An arginine projects from one helix of the target, Spherulation-specific family 4, beside a shallow patch of alanine, valine and leucine side chains. A 77-residue minibinder is modelled with its two helices against this surface. The structures and binding changes described here are computed, reflecting how a model judges each variant's interface, and none is measured.

Target sequence: MTGTATATRLLVPLYVHPAVDPAAWQAVAAAGPGTVRAVVLNVADGPGPALEPAFAEASARLAEAGVEVLGYVDTGYGSRPHAQVVAEILNHRDWYGTTGVYFDQAATHPDAVPHYRRLAVAARAAGCATVVLGHGDHPEPAYAEPELSDLLVTFEGTWKSYQDLVLPLWTGHHPAERFCHLVYEVPADRAEATGALIASRRAGVGCAVPGSGANPWDRLPYGLSPTTGPTAQPSAHPTAHLSAHPSAKGRPATPSPSPPTDPECPL

Starting binder: MTKEEAKEEKRELMREIGRREVAIVDAMRIVNEIMRELNDDSPEFKKIKKKLEKILDVLQKLFDEVSKIYDENFINE

Co-folded model of the target and the binder:
């Protein structure tokens, strides 16, 4: 640290198949742990029904580069059965060597705090050193208890909506490294300013991506190396996500390269 | 024992129960993996698969009972 504030690191939802865009996975690995706080691995709205060799190889290369890999697990705002969520954490660990979990669609209201405390205990027992709560909005302050989380995603949305973000006072009681802002649809001429805005809003982790549509996370964040020429876009992995929630606090699950195929097994 | 010490002891028991729930889920996951590998229509494999399904039922009931104890005593901690 050279007299600047603590450098903001990237959380990278890398939702593009390694065979479709190998250059993106190589670029993230080359950027290394000083730049990349973690990659969120999402095979099929979770770990999928079985080990996928291409993802296992790509995850291993990230780990060899020292980049932490988090397993994506949807929590449905606390509605998913505990055993199913735990099984997905364990599958990520065993198949992909993940060392943390990204709990998507994390609830924000106080009634669900005990649910996420239970999930955090389970995640740590399963070997996760890092627990990330994907709220996408500012939750009740109790979600920032160290036992519940290491990182809170307190914004996930468009660059346009990011202009209007107002920070709750309680966020000032925690180090910036506890907060993550994920901003998509960022115009190229706004990339540097958006990175500065993330830092000025006391988010020590985050990213700004140009991506849009159903899967904005198939594009690398600004601040990584430029892509190495044209790559196939992951349009072959569209999991269109409709907003089925009337609540302004809810966010749909982020699309994955493949739909989940686990309708019958509780584990 | 003080009230604060009793409260912390209860929280540690809650964490231990939660850790054991992970072990039960892991067992269920292993049995499911074995059943998935028995992808054969032979009568012998179907018989083995039915026995494994009964084991999964027992593990599910064990998880449900442990989870119920957790919910009734610790969920608001």

The arginine is R118, and the binder's E21, S67, Y70 and D71 gather around it. Binder V22 and V25 cover the nonpolar patch, R29 reaches the target's N91 and D94, and F63 rests on its H82 and A83. Throughout, positions up to 77 belong to the binder and higher numbers to the target. Each variant is compared with the current lead, initially the starting design.

## Variant 1: positions 21, 28 and 70

With E21→R, M28→F and Y70→W, predicted affinity is much lower. On the first helix, E21 forms a salt bridge with R118; arginine instead brings a like charge close, which probably repels, although it hydrogen-bonds to H82. F28 loses methionine's contact with L267, W70 loses tyrosine's with R118, and the binder shifts.

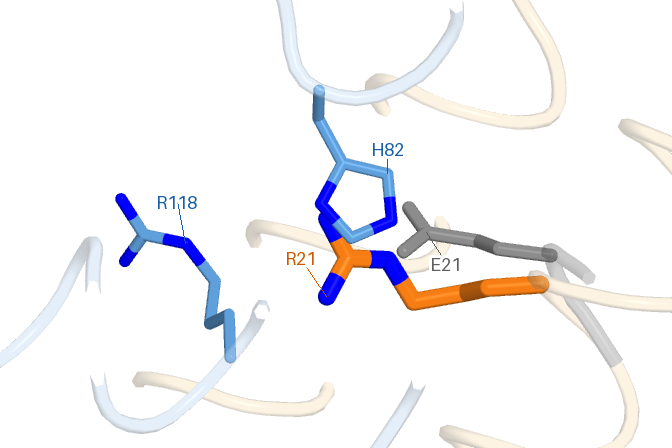
E21→R near target H82 and R118, with the old side chain in gray, the new one in orange and target residues in blue. In every panel, a dashed line is a polar contact in that particular model; the text counts only contacts that most of the models share.

## Variant 2: positions 21, 29 and 63

The swaps E21→L, R29→N and F63→Y come out behind in the prediction. Leucine cannot pair with R118. The shorter N29 keeps a hydrogen bond to N91 but gives up L90 and the salt bridge to D94. On the second helix, Y63 adds hydrogen bonds to H82 and the A83 backbone, apparently too little to compensate.

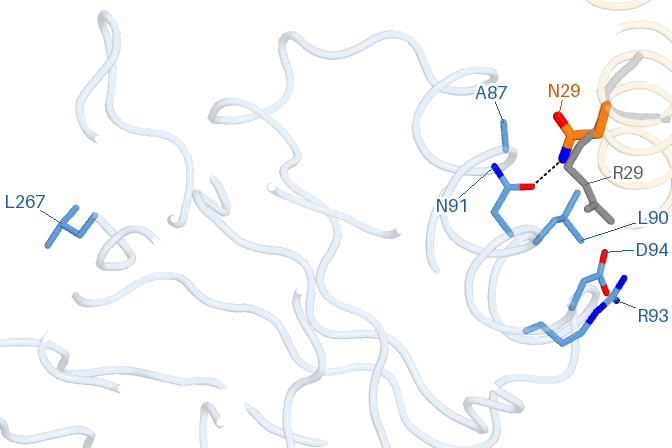
R29→N among target A87, L90, N91, R93, D94 and L267.

## Variant 3: positions 26, 63 and 67

Combining D26→T, F63→Y and S67→T sends computed binding up. Threonine at 26 removes a negative charge near the target's D94, plausibly easing repulsion. T67 keeps serine's hydrogen bond to R118 and, with its extra methyl group, also nestles against that residue. Y63 sits on H82 and A83 as phenylalanine did. No swap can be credited alone, and all three carry forward into the current lead.

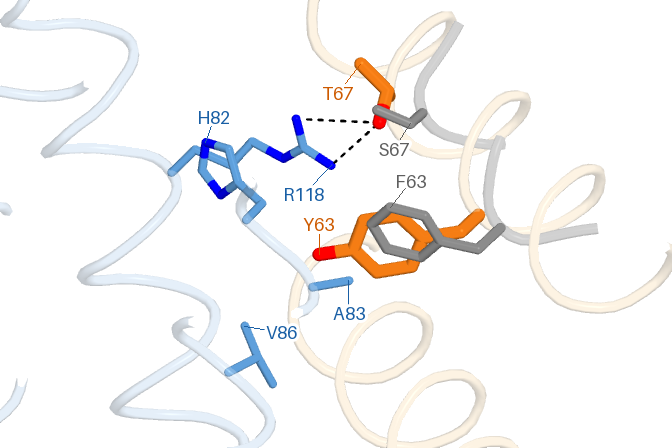
F63→Y and S67→T with target H82, A83, V86 and R118.

## Variant 4: positions 21, 29, 74 and 77

E21→R, R29→M, F74→Y and E77→P have a strongly negative predicted effect. The model cannot place this binder reliably, so its contacts are unknown. Neither R21 nor M29 can supply the original salt bridge, to R118 or D94 respectively, which seems likelier to matter than changes at 74 and 77, where contact is already faint.

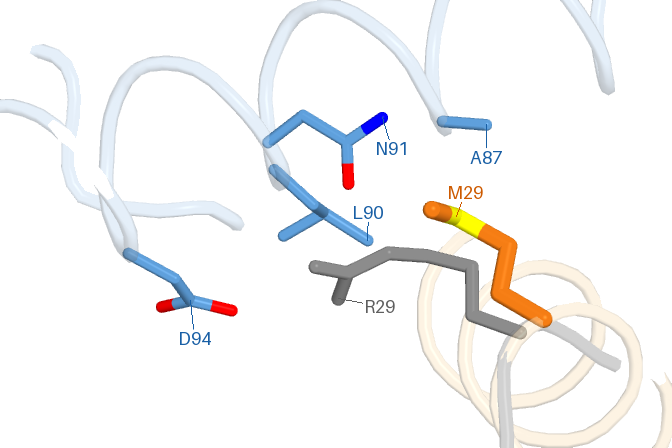
R29→M laid onto the current lead's pose, with target A87, L90, N91 and D94.

## Variant 5: positions 19, 22, 63 and 77

After R19→G, V22→L, Y63→F and E77→Y, computed binding goes down sharply. Again no dependable arrangement emerges. In the current lead, V22 fits against L90, A125 and A126, where leucine may be too large. Glycine at 19 could also destabilize the first helix.

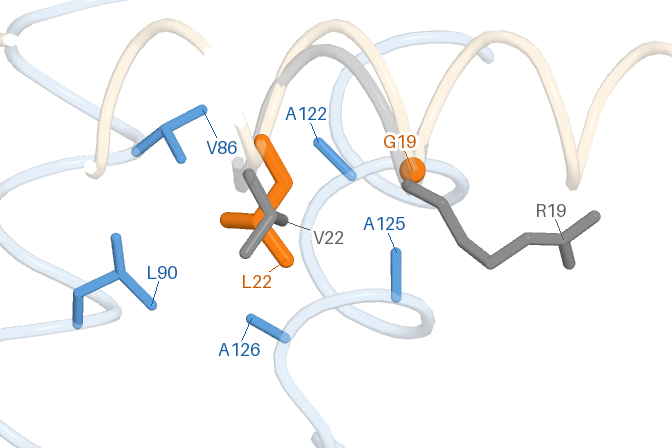
V22→L and R19→G with target V86, L90, A122, A125 and A126.

## Variant 6: positions 19, 25, 67 and 77

R19→K, V25→A, T67→I and E77→F leave the design far behind in the prediction. V25 spans A83, V86, A87 and L90, whereas the smaller alanine only grazes the patch. I67 has no hydroxyl for R118 and leans on H82 instead, while E21 also loses its salt bridge. Positions 19 and 77 remain marginal.

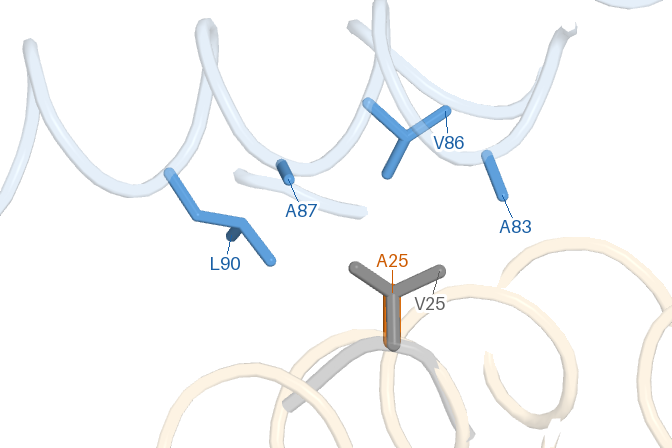
V25→A over target A83, V86, A87 and L90.

## Variant 7: positions 21, 67 and 70

Predicted affinity is far lower with E21→D, T67→V and Y70→F. The last two swaps each remove a hydroxyl, erasing the hydrogen bonds from T67 to R118 and from Y70 to the P114 backbone. The binder repositions, and D21 bonds to H82 while D71 takes over the pairing with R118. V67 and F70 still touch the arginine, which suggests that nonpolar contact is a poor substitute.

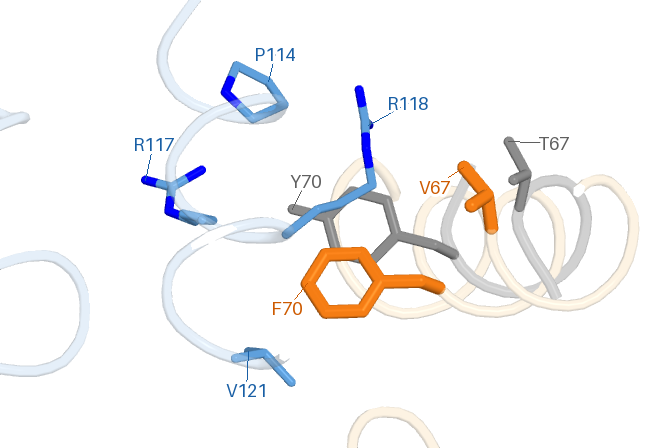
Y70→F and T67→V with target P114, R117, R118 and V121.

## Variant 8: positions 18, 25 and 77

For G18→E, V25→M and E77→P, the predicted effect is negative. Glycine barely meets the target, while E18 reaches H82, V121 and A122 and pairs with R118. Yet M25 loses A83, P77 makes no lasting contact, and the binder moves, drawing V22 off L90. The longer side chains may disturb a close fit.

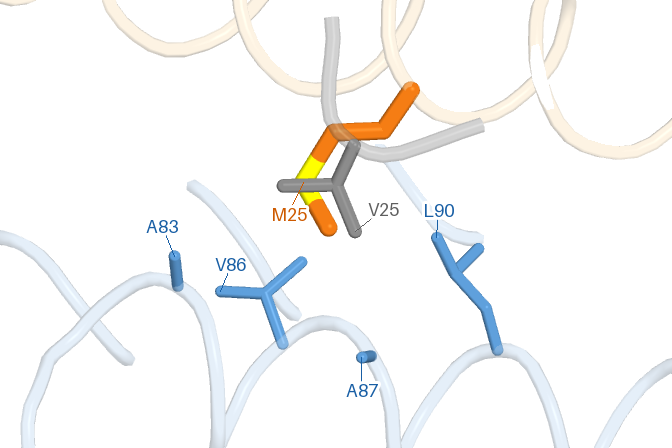
V25→M over target A83, V86, A87 and L90.

## Variant 9: positions 11, 21, 70 and 75

The set R11→Y, E21→Q, Y70→F and I75→Y comes out well behind in the prediction. Glutamine resembles glutamate but lacks its charge, and the R118 salt bridge disappears, as does T67's hydrogen bond. F70 and, in the terminal loop, Y75 both lose P114. Y11 settles against E147, but the losses around the arginine probably outweigh that.

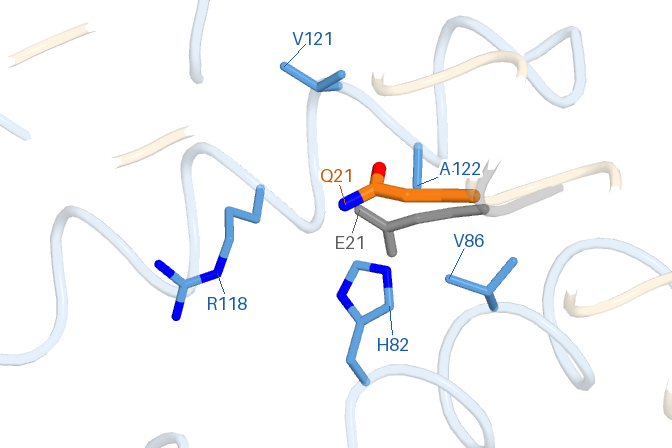
E21→Q with target H82, V86, R118, V121 and A122.

## Variant 10: positions 14, 21, 63 and 67

M14→Y, E21→L, Y63→L and T67→W bring computed binding down steeply. Y14 loses methionine's hold on R117 and only brushes V121, L21 finds no stable partner, and L63 keeps A83 without H82. The bulky W67 lies against H82 and R118 without threonine's hydrogen bond, and may contribute to the shift that takes Y70 off P114.

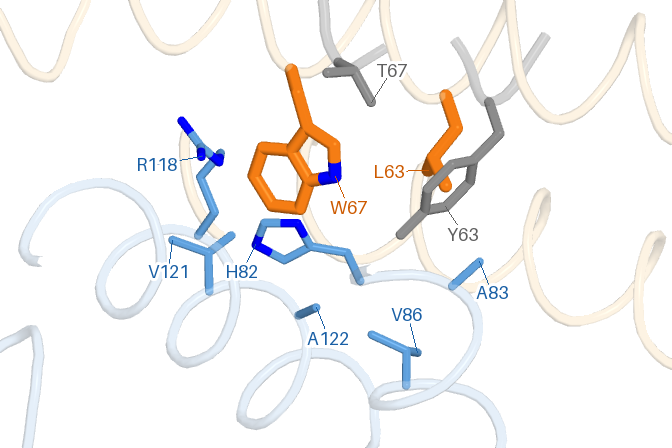
T67→W and Y63→L with target H82, A83, V86, R118, V121 and A122.

## Variant 11: positions 26, 29 and 63

With T26→Y, R29→Y and Y63→Q, the predicted effect is heavily negative. Y26 gains firmer contact with L90, but Y29 only skims N91 and W95, giving up arginine's hydrogen bond and salt bridge. Q63 has no ring and hardly engages H82 and A83. Both losses are plausible causes.

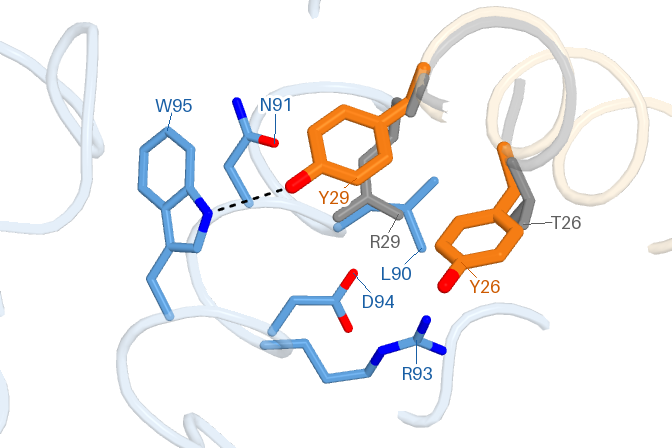
R29→Y and T26→Y, with the old binder laid onto the new pose, beside target L90, N91, R93, D94 and W95.

## Variant 12: positions 21, 22 and 25

E21→R, V22→R and V25→L give much lower predicted affinity. The placement is too uncertain to read contacts from. Likely problems are a positive charge facing R118, another on the nonpolar patch, and a larger side chain where V25 fits closely.

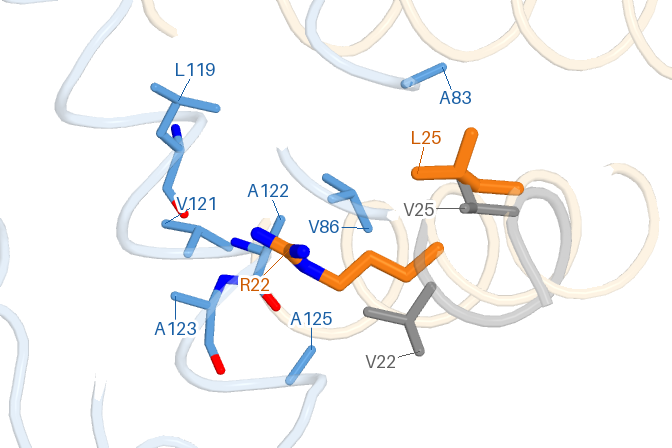
V22→R and V25→L laid onto the current lead's pose, with target A83, V86, L119, V121, A122, A123 and A125.

## Variant 13: positions 18, 45, 63 and 67

Computed binding goes down with G18→A, F45→D, Y63→F and T67→S. A18 gains contact with V121, and F63 retains H82 and A83. S67 still hydrogen-bonds to R118 but no longer rests against it, and Y70 loses its bond to P114. Position 45 lies off the interface, so contacts cannot explain any effect there.

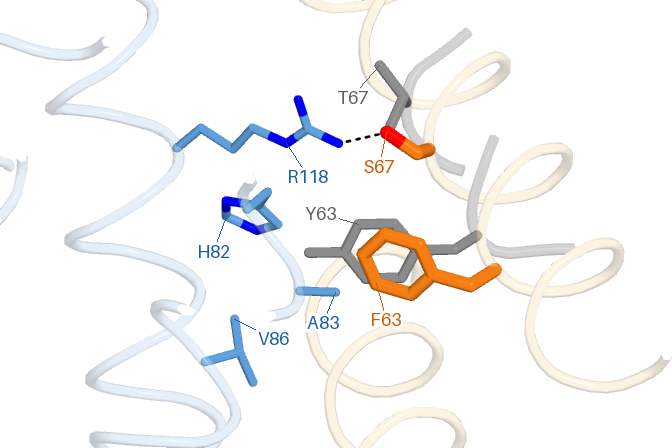
Y63→F and T67→S with target H82, A83, V86 and R118.

## Variant 14: positions 14, 21, 31 and 32

M14→L, E21→D, V31→T and N32→Y come out ahead in the prediction. Y32 reaches the target's terminal loop at C265, P266 and L267, which asparagine does not engage, and M28 regains L267. D21 keeps the R118 salt bridge and touches H82, to which Y63 now hydrogen-bonds. L14 preserves the contacts with R117 and V121, and T31 stays clear of the target.

The added loop contact is a plausible source of the gain, though no swap is isolated. E21→D also appears in variant 7, so its value may depend on its neighbors. All four swaps join the current lead.

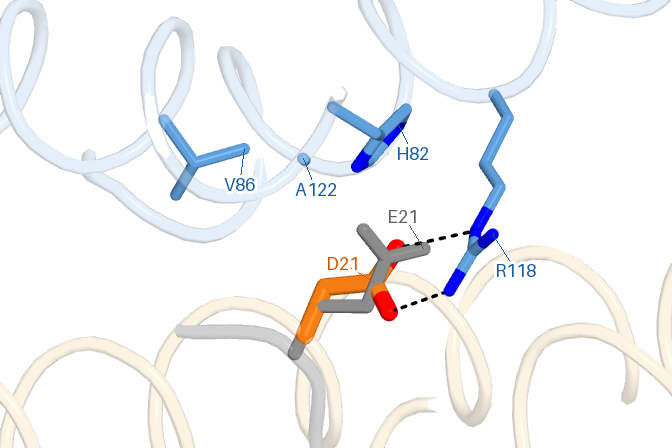
E21→D with target H82, V86, R118 and A122.

## Variant 15: positions 10, 21 and 67

K10→I, D21→E and T67→D make predicted affinity far lower. I10 remains away from the target, and E21 still pairs with R118. D67, however, trades threonine's hydrogen bond to R118 for a salt bridge with R117. The binder shifts, and L14 loses R117 and V121. Since glutamate serves at 21 in earlier leads, D67 is the likelier cause.

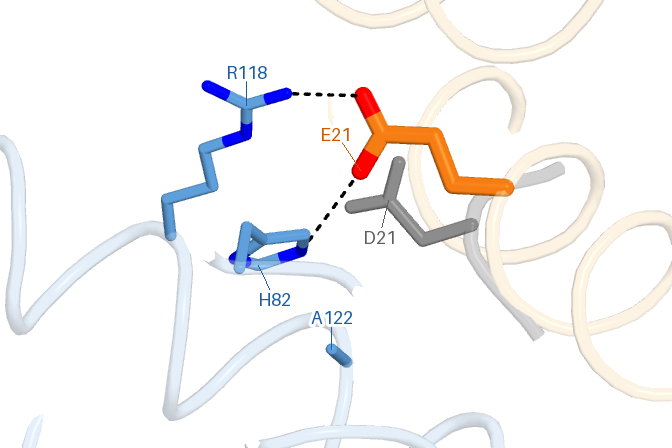
D21→E with target H82, R118 and A122.

## What the target favors

The best design is variant 14, whose confidently modelled interface puts it far ahead of the start in predicted binding. It carries M14→L, E21→D, D26→T, V31→T, N32→Y, F63→Y and S67→T.

Final binder: MTKEEAKEEKRELLREIGRRDVAIVTAMRITYEIMRELNDDSPEFKKIKKKLEKILDVLQKLYDEVTKIYDENFINE

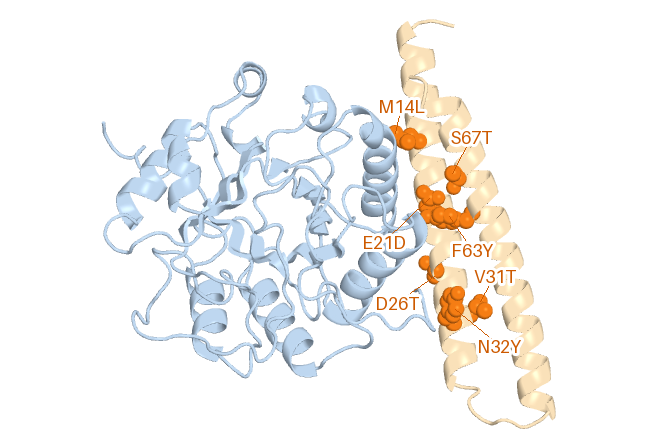
The final complex, with the target in pale blue, the binder in pale orange and side chains that differ from the start as orange spheres.

Because the swaps come in groups, preferences at single positions are inferences. Around the target's R118, the predictions favor an acid at binder position 21, threonine at 67 and tyrosine at 70, whose hydroxyl reaches the P114 backbone. Over the nonpolar patch they favor compact valines at 22 and 25, with a neutral threonine at 26 near D94 and arginine at 29 to reach N91 and D94. Tyrosine at 63 covers H82 and A83. At the edges, leucine or methionine at 14 meets V121, I75 touches P114, and M28 and Y32 engage the terminal loop.

The predictions argue against a positive or neutral residue at 21, losing the hydroxyl at 67 or 70, resizing the central valines, and replacing R29. New contacts elsewhere do not appear to repay those losses.